# Nanobody variants against a bacterial DUF86 domain-containing protein

The target is a bacterial DUF86 domain-containing protein: MNSKTLRVPDYLGHILQAIDRIQAYTDQASKQAFVDNAQLQDAVIRNLEIIGEASRNVQLHGPDLIAQHQDIPWSALYAMRNRISHGYWSVDLEIVWTVVQRDLPDLRVQLQSLVSQLKA

The starting nanobody, numbered sequentially rather than by an antibody scheme: QVQLQESGGGLVQPGGSLRLSCAASGFTSSVGTMSWVRQAPGEGREWVSFIEVVSGKIYYADSVKGRFTIARDNVKNTLYLLMDSLKSDDTAVYYCAKTQIEGLGRPNIYWGQGTQVTVSS

Co-folded model of the target and the binder:
């Protein structure tokens, strides 16, 4: 890794980029197409892990920001891999699909608004 | 029915100590934060400390680091704030707060009624 130390806005950018990738990957996909496509599942899950890791870094490096924006589910983003897993060797695809379809669009709006506030 | 009930506030001399408690009940999620937030007369809310429920990671505002300790008893569903070396500018109403989160949706934030802490000589 050759980059310098990342900052809170960098981690927020990583979350947004990962959301955008997931949305692009699942665009036009049905639930059944997702369930039947292991490569798509792996790509989505990898980006959910990136979102969780970046959220942890926001919490570690920006506790004032966390305290001021408690309407963003920071803790749940980090914990989500455990919620997705339904056992030692499996992933709960119903939970993953629900997160992608229900939760990520709202989260994206929240984070875009936050990033805009930080740039002003 | 979600409830947060603070207790343990009171009048104390500078340099003294208090222990605040917050009993939580009715919450359906084990993910989120539990927090202490204070409000001095005529001032806005100031966060004091919070704990991430799942990870156990603890955070303190700079104004209280080294003097205050947050702790959580999972069996009793109780959040504590041990306040040492109290100063007059710690005088405030102290509120307990807890989030309730479904999936990755927006958290609901619940507040207690508050407990008064007064530090005066």
């Amino acid at each position: 890794m050759n980059s310098k130390t990342l900052r809170v806005p960098d981690y927020l950018g990583h979350i947004l980029q990962a959301i955008d990738r997931i949305q692009a990957y699942t665009d036009q996909a049905s639930k059944q197409a997702f369930v039947d496509n292991a490569q798509l599942q792996d790509a989505v899950i990898r980006n959910l892990e990136i979102i969780g890791e970046a959220s942890r870094n926001v919490q570690l490096h920006g506790p004032d920001l966390i305290a001021q924006h408690q309407d963003i589910p920071w803790s749940a983003l980090y914990a989500m891999r455990n919620r997705i897993s339904h056992g030692y060797w499996s992933v709960d695809l119903e939970i993953v699909w629900t997160v992608v379809q229900r939760d990520l669009p709202d989260l994206r709006v929240q984070l875009q608004s936050l990033v805009s506030q930080l740039k002003a | 029915q979600v409830q947060l009930q603070e207790s343990g506030g009171g009048l104390v001399q500078p340099g003294g100590s208090l222990r605040l408690s917050c009993a939580a009940s009715g919450f359906t999620s084990s993910v989120g934060t539990m927090s202490w937030v204070r409000q001095a007369p005529g001032e806005g809310r100031e966060w004091v400390s919070f704990i991430e429920v799942v990870s156990g990671k603890i955070y303190y505002a700079d104004s209280v680091k080294g003097r205050f300790t947050i702790a959580r008893d999972n069996v009793k569903n109780t959040l504590y704030l041990l306040m040492d070396s109290l100063k007059s500018d710690d005088t405030a109403v102290y509120y307990c707060a807890k989030t309730q989160i479904e999936g990755l949706g927006r958290p609901n934030i619940y507040w207690g009624q508050g407990t008064q802490v007064t530090v005066s000589s």

All structures and binding effects described here are predicted by computer, and none has been measured.

1. What happens with G103W, which puts a large aromatic side chain in CDR3 where glycine only grazes target Ala76 and Arg102? The change is computed to be unfavorable, so the starting design remains the reference, the best design so far. The variant cannot be placed reliably on the target, which leaves no contacts to explain the result.

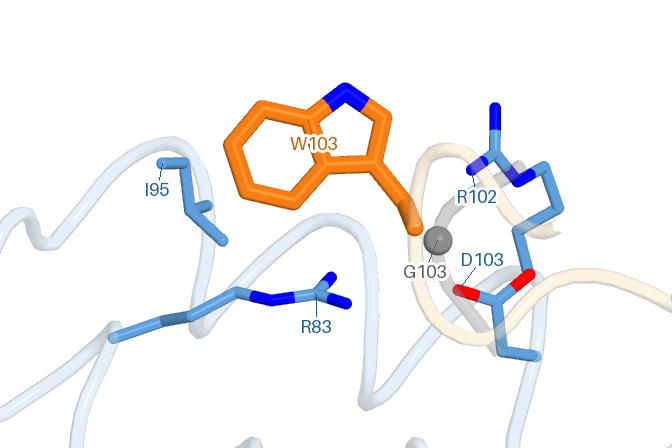
G103W near target Arg83, Ile95, Arg102 and Asp103, with the old residue gray, the new one orange and target residues blue. The close-ups each come from a single predicted structure, whose polar contacts are dashed; the text counts only contacts that most of the models share.

2. How does flexible methionine fare in place of the same glycine, beside target Ala76 and Arg102? G103M is also computed to be unfavorable, again with an uncertain binding position. Since two different side chains both fare worse, the loop may need glycine's small size or backbone freedom.

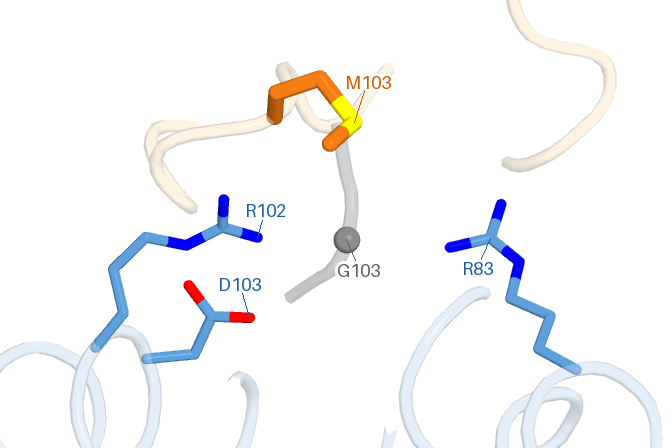
G103M laid onto the reference pose, with target Arg83, Arg102 and Asp103.

3. Glu52 in CDR2 makes only faint contact with target Gln59 and Ser75, so what does shortening it by one carbon do? E52D is computed to be strongly favorable and becomes the reference. Asp52 rests against target Ser75 and hydrogen-bonds to it, and the backbone of binder Gly32 gains a hydrogen bond to the same serine. The charge is unchanged, so the benefit probably comes from a better fit of the shorter side chain.

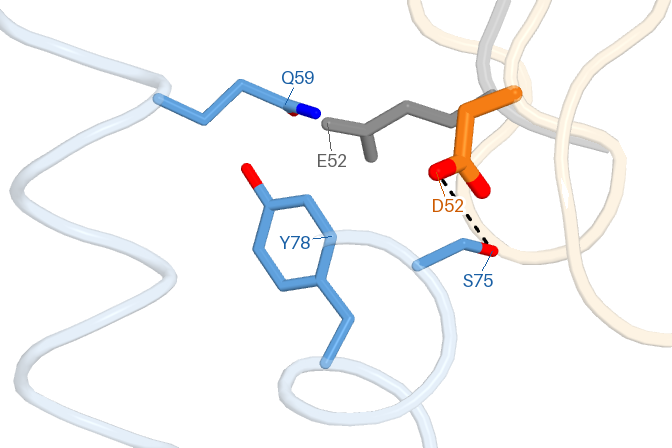
E52D with target Gln59, Ser75 and Tyr78.

4. What if Gly32 in CDR1, whose backbone now bonds to target Ser75, takes a small polar side chain? G32S is computed to be strongly unfavorable and is dropped. No dependable binding arrangement emerges, but one possibility is that this close backbone approach leaves no room for a side chain.

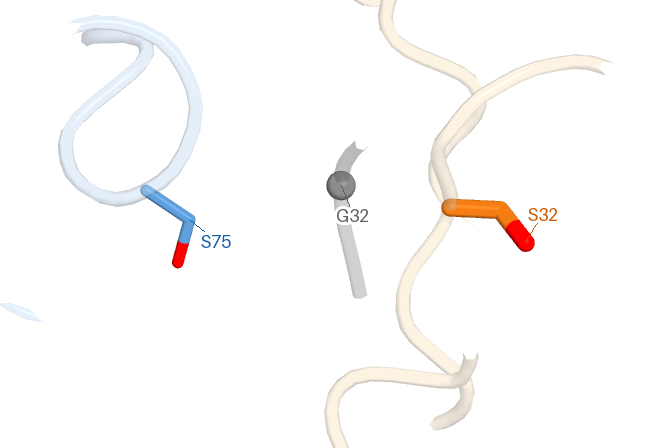
G32S with target Ser75.

5. Tyr59 in CDR2 lies against target Pro63, Asp64 and Ala67. What comes of Y59M, which trades its ring for a flexible nonpolar chain? The trade is computed to be highly unfavorable, and tyrosine stays. The modelled complex is too uncertain to read, though a broad, rigid ring may cover this helical surface better than methionine can.

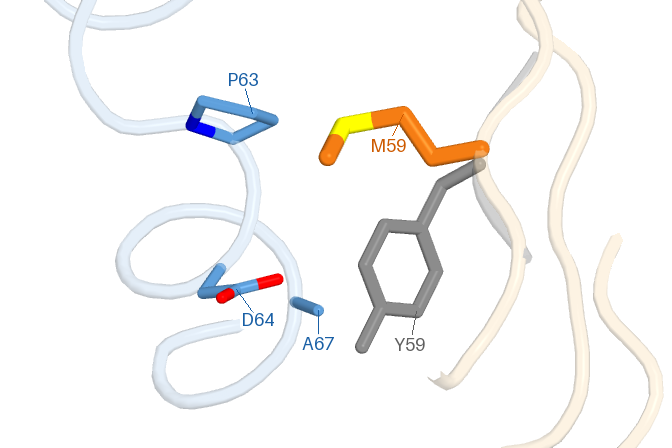
Y59M laid onto the reference pose, with target Pro63, Asp64 and Ala67.

6. What does reversing a charge do at binder Glu102, a CDR3 residue that just brushes target Arg102 and Asp103? E102R is computed to be unfavorable and is not kept. The new arginine finds no lasting partner. Binder Arg106 gains contact with target Asp71, but binder Val31 loses target Ala76, binder Phe50 loses target Ile66, and the bond from binder Gly32 to target Ser75 disappears. Repulsion from target Arg102 may shift the whole nanobody.

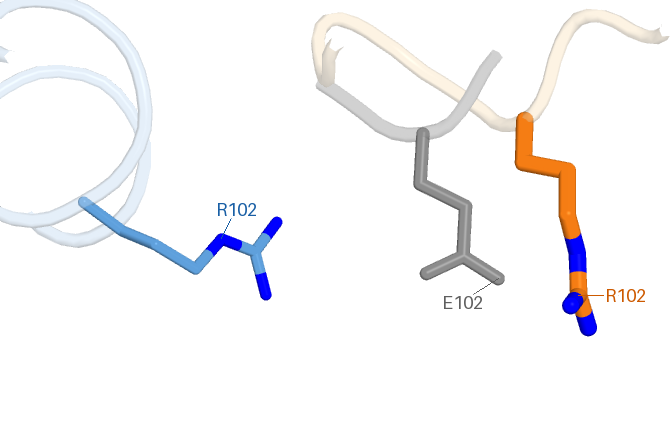
E102R on the binder, with the target's Arg102.

7. Would compact, branched valine suit the spot where binder Tyr59 meets target Pro63, Asp64 and Ala67? Y59V is computed to be unfavorable by a wide margin, leaving the reference unchanged. As in round 5, the nanobody has no well-defined placement. Together these rounds suggest that nonpolar character alone cannot replace tyrosine's ring and hydroxyl.

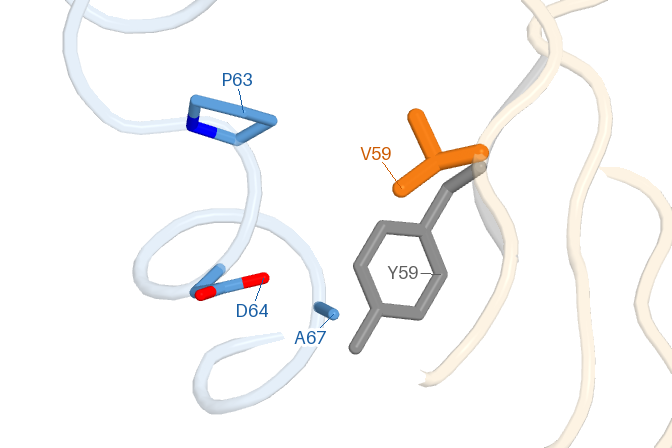
Y59V laid onto the reference pose, with target Pro63, Asp64 and Ala67.

8. Binder Asp52 touches target Ser75 and hydrogen-bonds to it. What follows when D52M makes it longer and nonpolar? The result is computed to be strongly unfavorable, so aspartate is retained. There are no trustworthy contacts to inspect, but aspartate's advantage over both glutamate and methionine points to a need for a short hydrogen-bonding side chain.

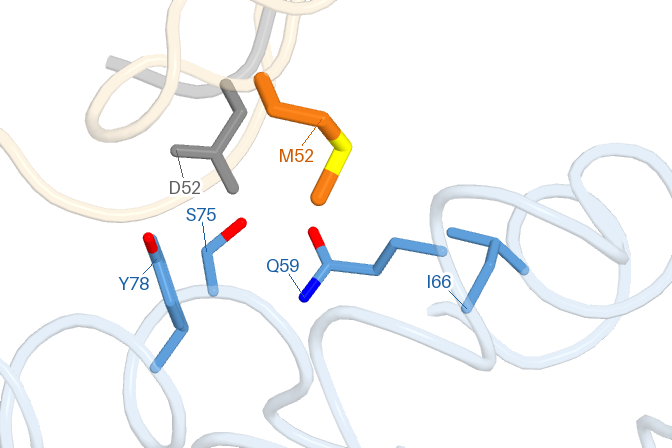
D52M with target Gln59, Ile66, Ser75 and Tyr78.

9. How does CDR3 respond to G105R, at a glycine whose backbone hydrogen-bonds to target Asp103? This change is computed to be favorable and joins E52D in the reference. Arg105 lies against target Arg102 despite their shared positive charge. Binder Val54 gains contact with target Tyr78, while binder Arg106 settles against target Asp71 and gives up its salt bridge to target Asp106. Arginines can stack, and the added contact plausibly outweighs the repulsion, perhaps helped by the nearby acidic target Asp103.

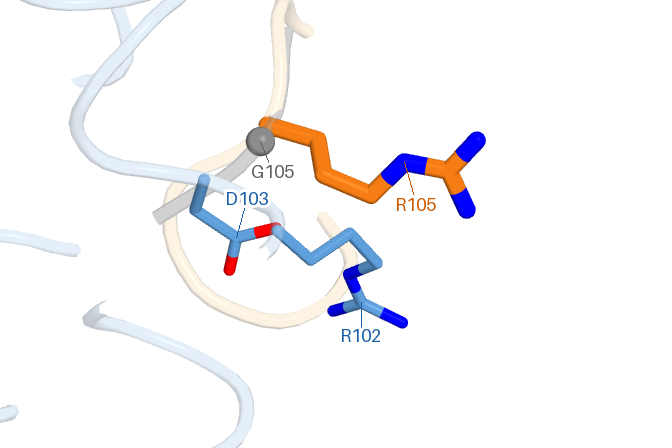
G105R with target Arg102 and Asp103.

10. Lys57 in CDR2 scarcely reaches target Leu60, so what does a branched hydrophobic residue do there? K57I is computed to be favorable and is carried forward. Ile57 nestles against target Gln59 and Leu60. Binder Ser55 gains a hydrogen bond to target Gln59, and binder Val31 and Phe50 pick up target Ala79 and Pro63, respectively, although binder Tyr59 loses a hydrogen bond to target Asp64. Isoleucine probably matches the leucine better than charged lysine does, helping its neighbours settle.

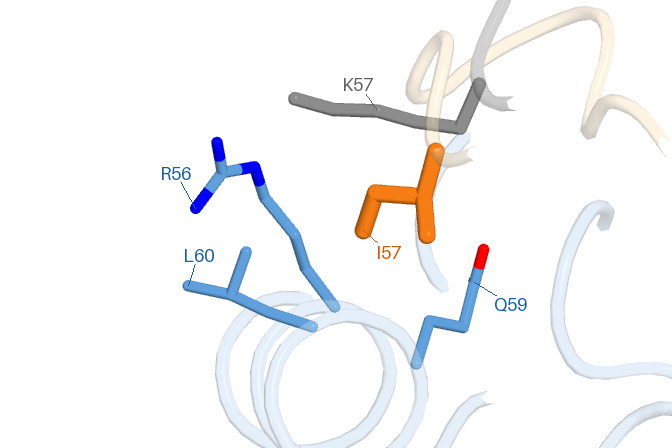
K57I with target Arg56, Gln59 and Leu60.

11. What is the effect of V54K, which brings a charge to where CDR2's valine rests on target Tyr78 and Ala79? It is computed to be unfavorable, and the reference stands. Lysine reaches both residues, but binder Val31 loses target Ala79. A long, charged side chain seems a poorer match for this largely nonpolar patch.

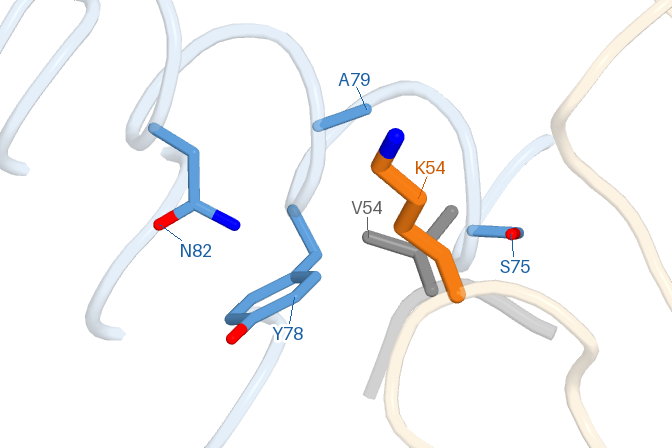
V54K with target Ser75, Tyr78, Ala79 and Asn82.

12. Ser55 in CDR2 hydrogen-bonds to target Gln59 and leans on target Tyr78. How does proline compare? S55P is computed to be highly unfavorable and is set aside. Proline touches target Arg56, Gln59 and Tyr78 but lacks serine's hydrogen bond. Although binder Tyr59 regains its bond to target Asp64, target Ser75 loses its bond to binder Gly32 and its close fit with binder Asp52, and binder Phe50 leaves target Pro63. The rigid ring may reshape the loop.

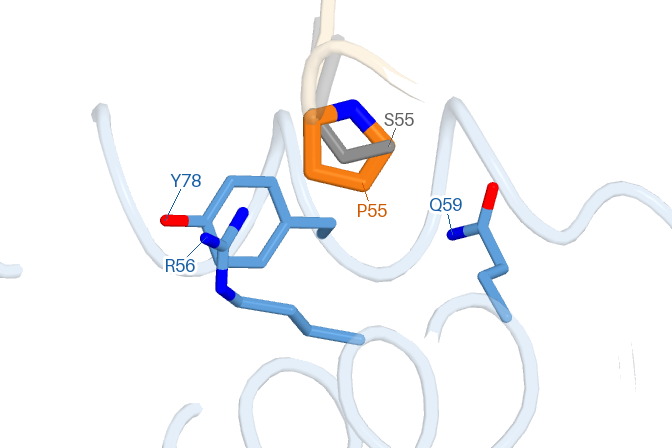
S55P with target Arg56, Gln59 and Tyr78.

13. What if binder Val54, against target Tyr78 and Ala79, grows but stays nonpolar? V54L is computed to be unfavorable, so valine remains. Leucine keeps both partners, yet binder Asp52 fits less closely against target Ser75, and binder Ser55 loses its hydrogen bond to target Gln59. Taken with round 11, this suggests that extra length here disturbs neighbours regardless of charge.

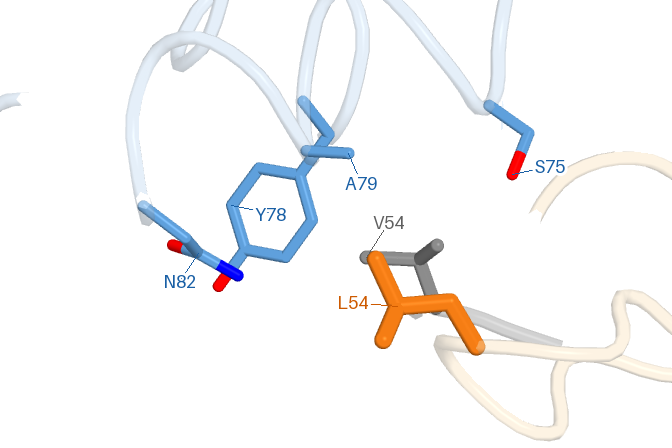
V54L with target Ser75, Tyr78, Ala79 and Asn82.

14. Thr33 in CDR1 sits against target Gln70 and hydrogen-bonds to it. Where does T33L lead? It is computed to be strongly unfavorable and is not adopted. Leucine keeps the contact but has no hydroxyl for the bond. Binder Asp52 gains a hydrogen bond to target Gln59, while binder Glu102 loses the salt bridge it now makes with target Arg102 in the reference. The lost polar links probably outweigh the gain.

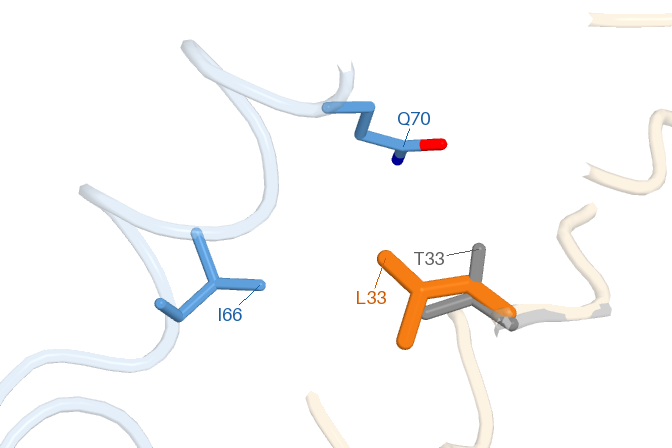
T33L with target Ile66 and Gln70.

15. Arg106 in CDR3 contacts target Asp71 and Gln110, forming a salt bridge with the aspartate. What happens when R106K substitutes another positive residue? The change is computed to be roughly neutral, and the reference keeps arginine. Lysine still lies against target Asp71, without a clear salt bridge, so a long positive side chain there may be enough.

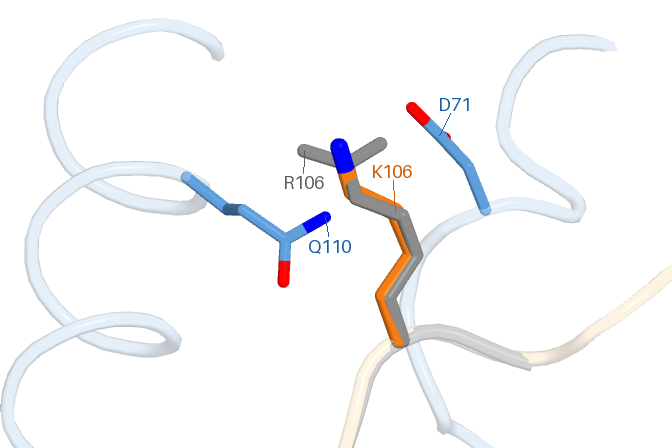
R106K with target Asp71 and Gln110.

16. What about R106G, which removes the binder side chain that meets target Asp71 and Gln110? Removal is computed to be strongly unfavorable, and arginine stays. Glycine hardly reaches target Asp71, and the salt bridge between binder Glu102 and target Arg102 is lost too. Since lysine is tolerated, the likely cause is lost reach and charge, or a floppier loop.

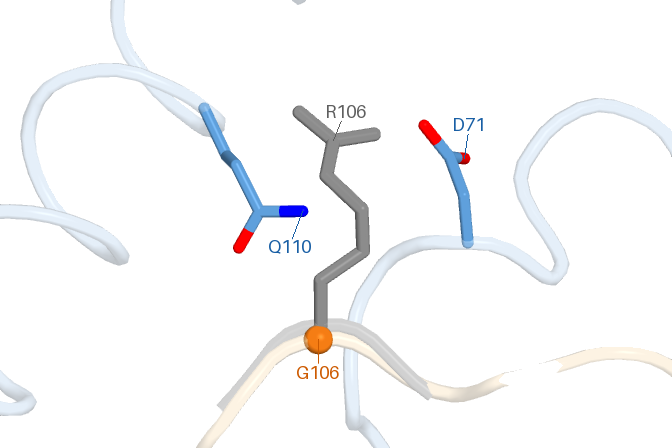
R106G with target Asp71 and Gln110.

The best design in the series carries E52D+K57I+G105R and is computed to be far more favorable than the start: QVQLQESGGGLVQPGGSLRLSCAASGFTSSVGTMSWVRQAPGEGREWVSFIDVVSGIIYYADSVKGRFTIARDNVKNTLYLLMDSLKSDDTAVYYCAKTQIEGLRRPNIYWGQGTQVTVSS

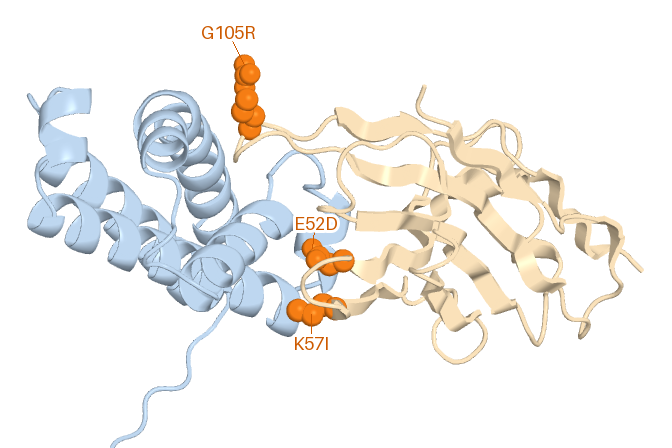
The final complex, with the target pale blue, the binder pale orange and the side chains of E52D+K57I+G105R as orange spheres.

Against this target, the predictions favor short polar side chains at the hydrogen-bonding sites: binder Asp52 for target Ser75, binder Ser55 for target Gln59, and binder Thr33 for target Gln70. Around them, they favor well-fitted nonpolar and aromatic residues, with compact binder Val54 on target Tyr78 and Ala79, binder Ile57 on target Gln59 and Leu60, and binder Tyr59 across target Pro63, Asp64 and Ala67.

In CDR3, the predictions favor arginine at 105 beside target Arg102 and Asp103, glutamate over arginine at 102, and a long positive residue at 106 facing target Asp71. Binder Val31, Trp47, Phe50, Ile101, Leu104, Pro107 and Ile109 supply further nonpolar contact in the model, though no round tests them. The predictions argue against replacing binder Gly32 or Gly103, lengthening positions 52 or 54, giving up the hydroxyl at 33 or 55, removing the ring at 59, or stripping the side chain from 106.